# Editing a nanobody against an HTH cro/C1-type protein

Our target is an HTH cro/C1-type domain-containing protein from Eubacteriales.

Target sequence: MLFKALRVRMVEKEILQAEVARRAGMAESTLSSRMQGRQPFTAWQIESIADVLQIPPEEWHHYFFDRAPGNKKAG

Starting nanobody, numbered sequentially along the chain: QVQLQESGGGLVQPGGSLRLSCSASGSISNSFFIGWYRQALGKQRELVANIYSNGAIYYIDSVKGRFTISRDNAKNMVYLQMNSLKPEDTAVYFCNAYLISPGGSGDLYNYWGQGTQVTVSS

Every structure and effect here is a computed prediction, with no experiment to confirm it.

## 1. F33V, I100V and L108F

As a result of F33V, I100V and L108F, predicted affinity falls sharply from our baseline, the starting design. There, the binder's Phe33 in CDR1 rests against target Phe65. In CDR3, Ile100 meets target Ala43 and Trp44, and Leu108 also meets Ala43. The candidate has no reliable pose, and we cannot separate the effects of shrinking two hydrophobic side chains and enlarging another.

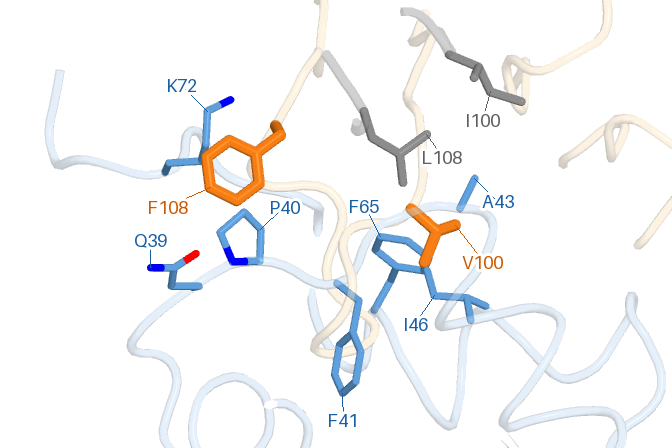
L108F and I100V, overlaid on the earlier pose near target Phe41, Ala43 and Ile46, with old side chains gray, new ones orange and target residues blue. In every panel, a dashed line is a polar contact in that particular model; the text follows the consensus of the predictions, so the two can differ.

## 2. N50T

The predicted change in binding for N50T is essentially none. The binder's Asn50, in CDR2, only grazes target His61, and threonine makes no lasting contact. There seems little to lose here, and we keep the baseline.

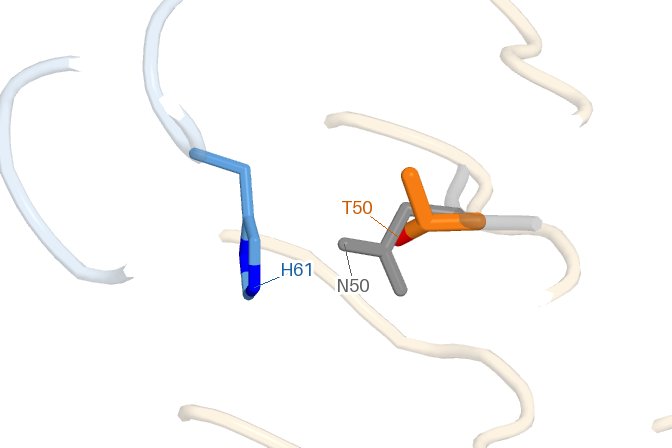
N50T beside target His61.

## 3. G106M

For G106M, predicted binding shows a large loss against the baseline. The binder's Gly106, in CDR3, forms a backbone-to-backbone hydrogen bond with target Ala43; with methionine, the pose becomes uncertain. Glycine allows close approaches and unusual backbone angles, and this bond may need one or both.

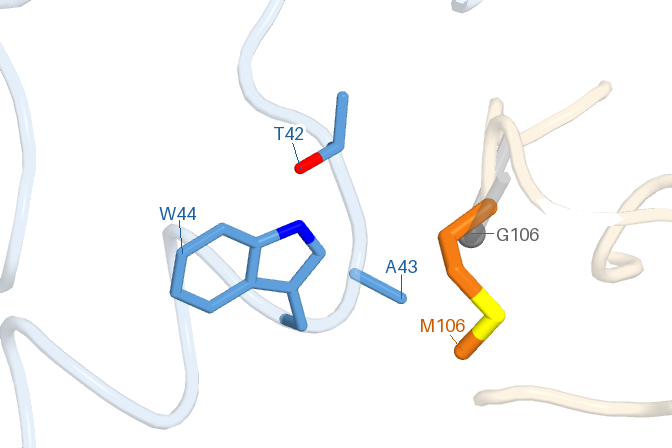
G106M near target Thr42, Ala43 and Trp44.

## 4. Y58R, G104T and G106I

With Y58R, G104T and G106I, the complex is predicted to bind far less tightly than the baseline. The binder's Tyr58, in CDR2, lies against target Glu58, while the backbones of its Gly104 and Gly106 hydrogen-bond to target Trp44 and Ala43, respectively. No dependable pose emerges. Replacing Gly106 again is suspect, though not isolated here.

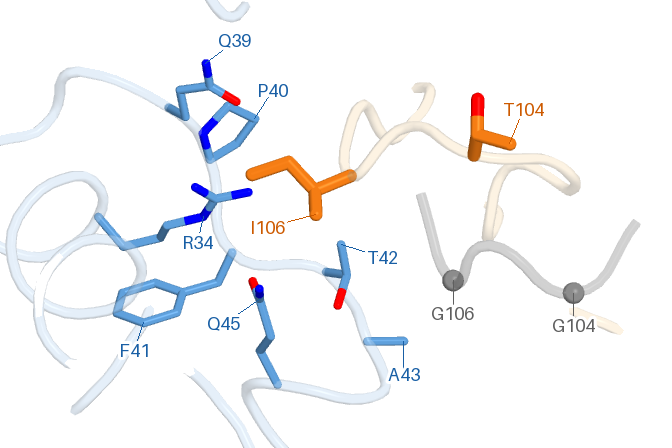
G106I and G104T, overlaid on the earlier pose near target Phe41, Thr42 and Ala43.

## 5. N96Y

N96Y lowers predicted affinity. The binder's Asn96, at the base of CDR3, has no stable target contact, yet tyrosine leaves the pose unsettled. The contacts do not explain this; perhaps the ring crowds the nanobody's own loop.

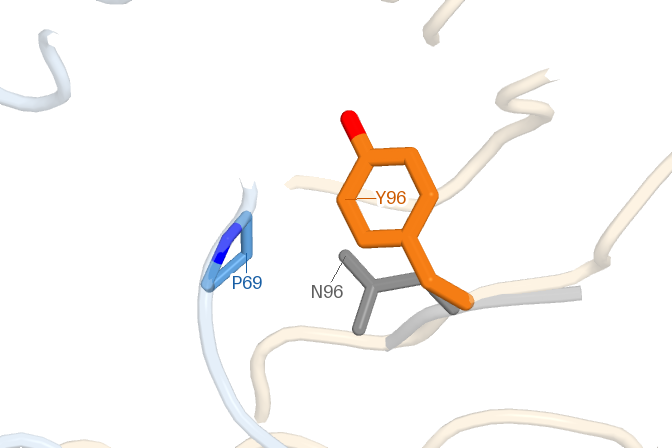
N96Y near target Pro69.

## 6. Y52V

For Y52V, the predicted change in binding is an increase. The binder's Tyr52, in CDR2, touches target Pro57, Glu58 and Trp60; valine keeps just the proline and tryptophan. Meanwhile, the binder's Tyr58 moves from target Glu58 to His61, and framework Tyr37 loses its packing and hydrogen bond with that histidine. A compact hydrophobic group may let the surfaces settle together better. This becomes our baseline.

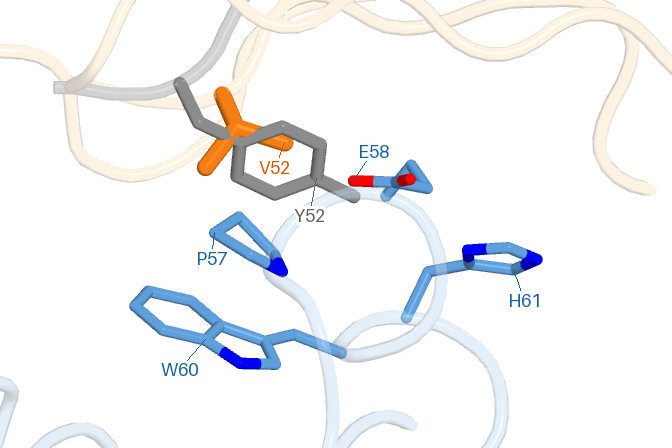
Y52V with target Pro57, Glu58, Trp60 and His61.

## 7. F33Y, Y98I and N110T

When we examine F33Y, Y98I and N110T together, predicted binding falls far below the baseline. The binder's Tyr33 keeps target His61 and Phe65 and adds a hydrogen bond to the His61 backbone, but loses Trp60. In CDR3, Ile98 still touches target Phe65, while Thr110 drops a backbone hydrogen bond with target Lys72. The binder's Ile100 and Gly104 both let go of target Trp44, suggesting a displaced loop, though we cannot say which edit is responsible.

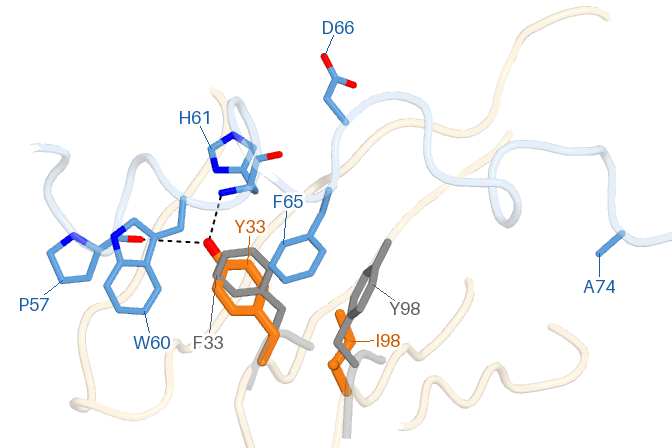
F33Y and Y98I near target Trp60, His61 and Phe65.

## 8. Y98W, G106M and N110Y

The candidate carrying Y98W, G106M and N110Y is expected to bind much more weakly than the baseline. These edits enlarge the CDR3 residues that meet target Phe65, Ala43 and Lys72, respectively, and no convincing pose remains. G106M was damaging alone, so we learn little about the other two.

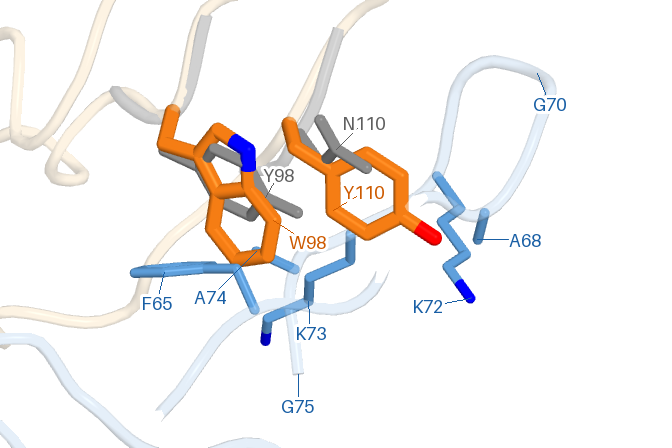
N110Y and Y98W, overlaid on the earlier pose near target Phe65 and Lys72.

## 9. D107T

With D107T, predicted affinity holds. Aspartate and threonine at this CDR3 position both merely brush target Thr42, so the negative charge appears dispensable. The baseline stays.

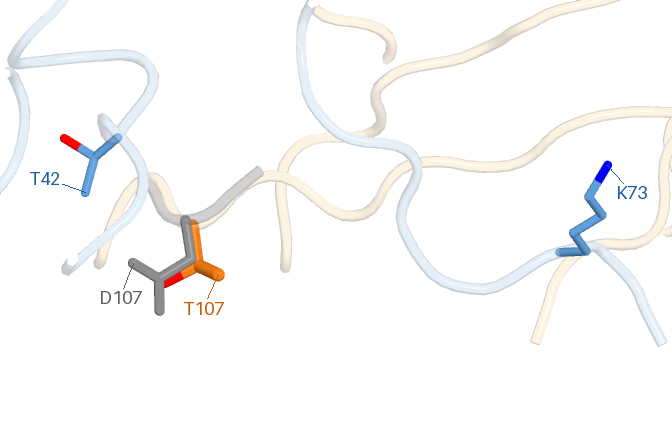
D107T near target Thr42 and Lys73.

## 10. F33Y

For F33Y alone, the predicted change in binding is a gain. The binder's Phe33 touches target Trp60, His61 and Phe65; tyrosine keeps the last two, this time without a hydrogen bond. The hydroxyl may suit the polar surroundings of the histidine, but the contacts do not establish why it helps. We carry Tyr33 forward, and suspicion for candidate 7 shifts toward its other edits.

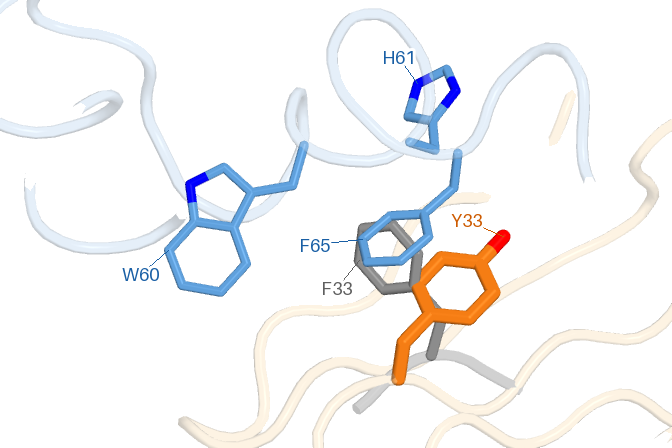
F33Y with target Trp60, His61 and Phe65.

## 11. S105D, Y109D and N110T

Taking S105D, Y109D and N110T together, we find predicted binding on par with the baseline. Binder position 105 skims target Thr42 and Trp44 before and after, while positions 109 and 110 lose faint contacts with the target's tail, Lys72 to Ala74. These CDR3 side chains seem peripheral, and we keep none of the edits. Tolerance of N110T here makes Y98I the likelier problem in candidate 7.

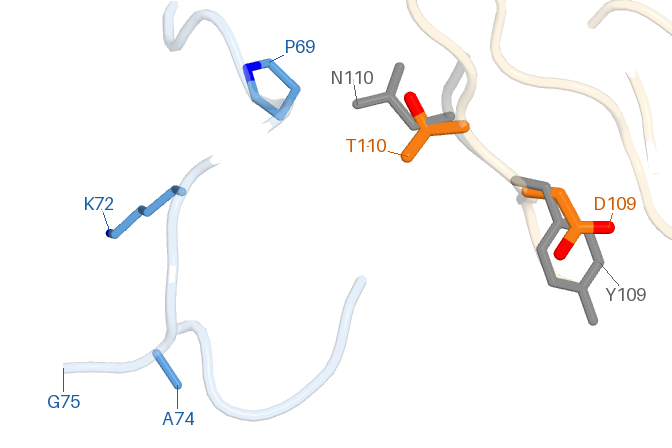
N110T and Y109D near target Lys72 and Ala74.

## 12. Y33K

The Y33K complex is predicted to be far weaker than the baseline. The binder's Tyr33 presents a ring to target His61 and Phe65, and with lysine the model finds no trustworthy pose. A flexible, charged chain is probably a poor substitute against these aromatic neighbours.

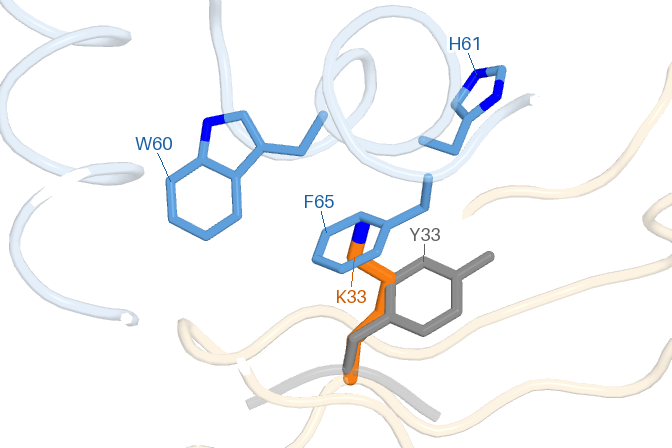
Y33K, overlaid on the earlier pose near target Trp60, His61 and Phe65.

## 13. Y109T

After Y109T, predicted affinity stays about level. The binder's Tyr109 hardly reaches target Ala74, and threonine has no persistent partner. Again this ring appears to contribute little, and the baseline stands.

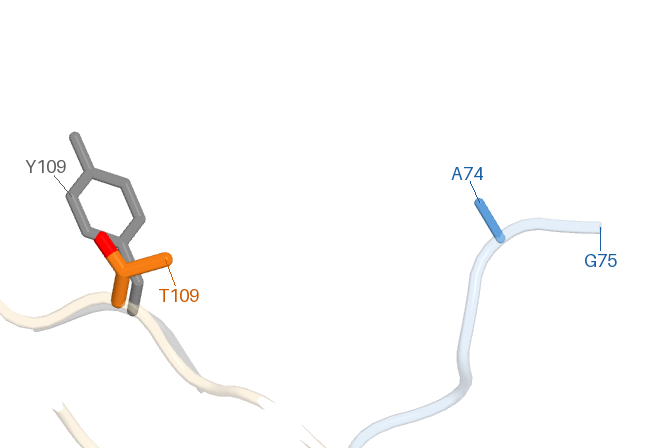
Y109T near target Ala74 and Gly75.

## 14. Y58L

For Y58L, the predicted change in binding is a large decrease. The binder's Tyr58 lies against target His61, whereas leucine meets target Glu58 instead. The binder's Ala56 also loses target Pro57, and its Leu108 trades target Thr42 for Phe65. The tyrosine ring may help position the whole nanobody in a way that hydrophobicity alone cannot.

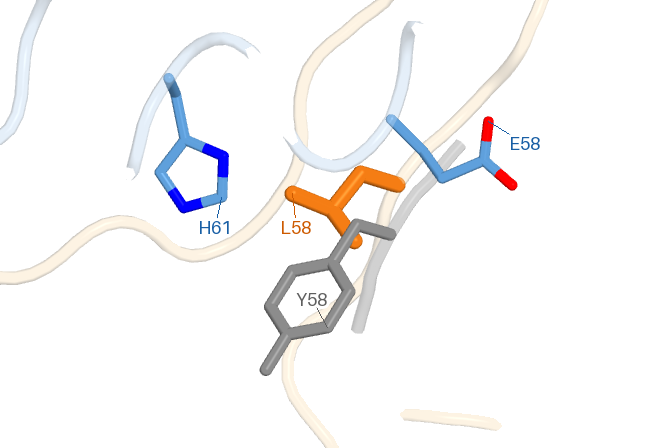
Y58L with target Glu58 and His61.

## 15. D107Y

For D107Y, modelled binding shows a steep loss against the baseline. Where aspartate only brushes target Thr42, tyrosine packs against both Pro40 and Thr42. The binder's Leu108 also gains target Phe65, but its Ile100 and Gly104 lose their hold on target Trp44. Since threonine is tolerated here, bulk probably pulls CDR3 out of place, and the new contacts do not compensate.

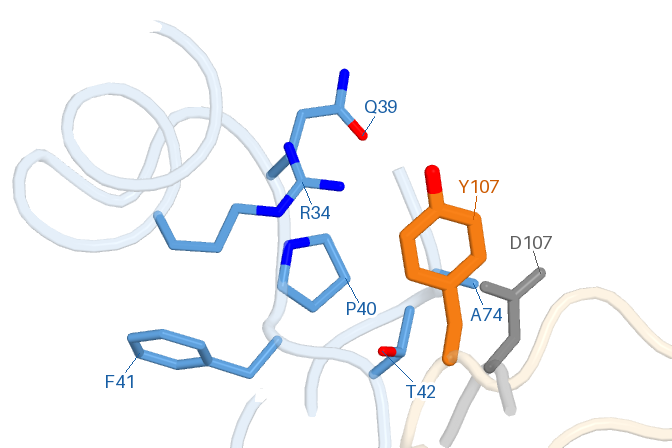
D107Y near target Pro40, Phe41 and Thr42.

## 16. N50T, A56S and I57T

With N50T, A56S and I57T, the complex is predicted to bind more tightly than the baseline. In CDR2, Ser56 keeps alanine's contact with target Pro57 and adds Glu58. Binder positions 50 and 57 still only graze target His61 and Glu58, respectively. Small hydroxyl-bearing residues plausibly suit this acidic edge. N50T was neutral on an earlier baseline, but no edit is isolated here, and all three go forward.

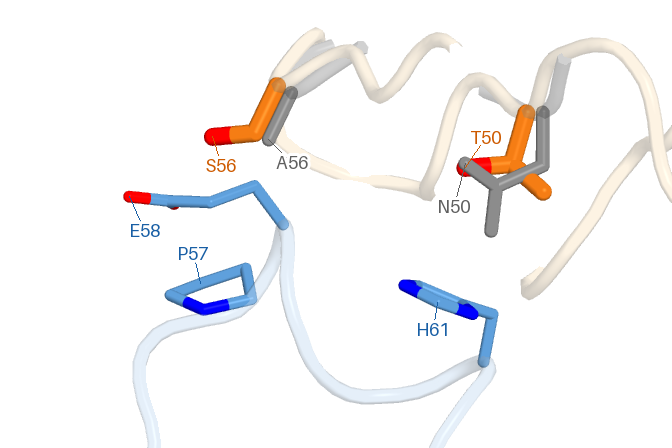
A56S and N50T near target Pro57, Glu58 and His61.

## 17. Y98K

As a result of Y98K, predicted affinity decreases. Lysine still reaches target Phe65, as the binder's Tyr98 does, but the binder's Ser56 loses target Pro57 and its Leu108 loses target Thr42. A broad ring probably supports this fit better than a thin, charged chain.

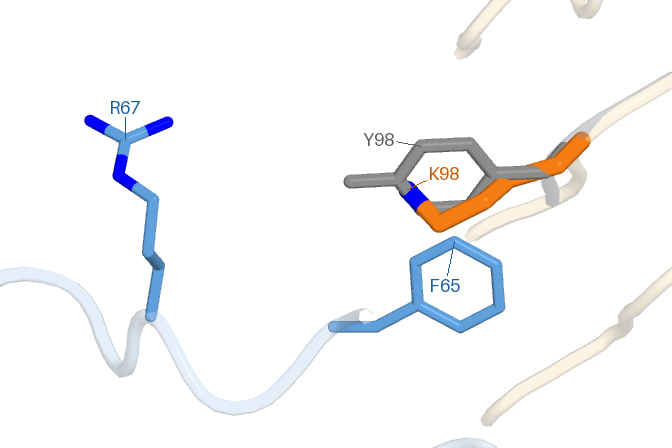
Y98K near target Phe65 and Arg67.

## 18. G104T

For G104T, the predicted change in binding is negligible. Threonine preserves the hydrogen bond from the binder's backbone to target Trp44, so this bond does not require glycine. That points to the other edits in candidate 4. We keep the baseline.

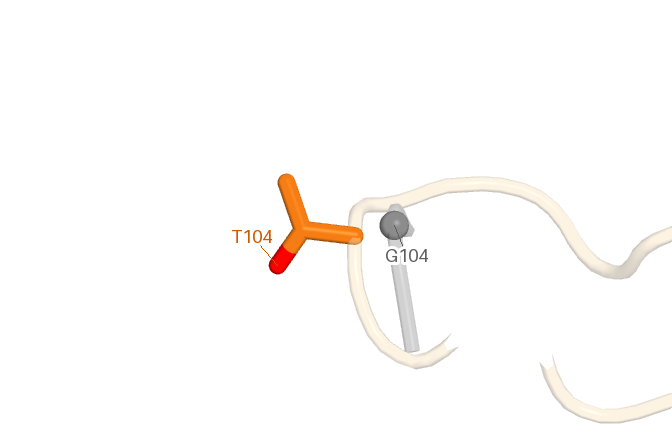
G104T, with no target residue close enough to be drawn.

## What the predictions favor

The best design is candidate 16, carrying F33Y, N50T, Y52V, A56S and I57T. It has a confidently modelled interface and is predicted to bind far better than the start.

Final sequence: QVQLQESGGGLVQPGGSLRLSCSASGSISNSFYIGWYRQALGKQRELVATIVSNGSTYYIDSVKGRFTISRDNAKNMVYLQMNSLKPEDTAVYFCNAYLISPGGSGDLYNYWGQGTQVTVSS

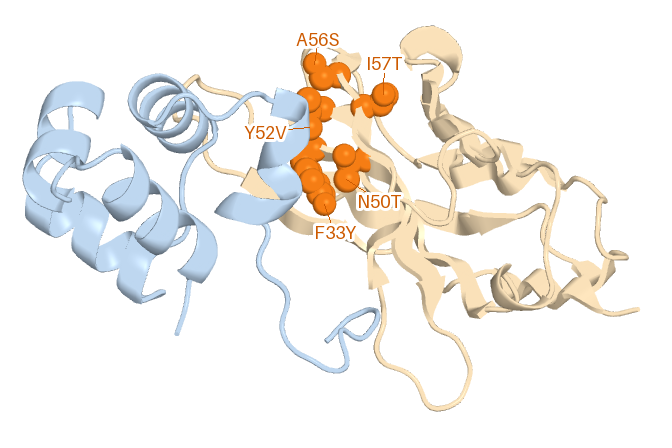
The whole final complex, with the target pale blue, the binder pale orange and side chains that differ from the start as orange spheres.

The predictions favor aromatic rings around target His61 and Phe65: tyrosines at binder positions 33, 58 and 98. The binder's Phe32, never edited, spans target Ala43, Ile46, Glu47, Trp60 and Phe65. Against target Pro57 and Trp60, compact Val52 is preferred to tyrosine, and the small polar residues at binder positions 50, 56 and 57 are favored as a group.

At target Ala43 and Trp44, the predictions favor preserving the CDR3 arrangement: hydrophobic packing from Ile100 and Leu108, a backbone hydrogen bond from position 104, and glycine at 106. Binder positions 105, 109 and 110 appear more forgiving.

The edits to avoid, on these predictions, are lysine at binder position 33 or 98, leucine at 58, tyrosine at 96 or 107, and any replacement of Gly106 with a bulky residue.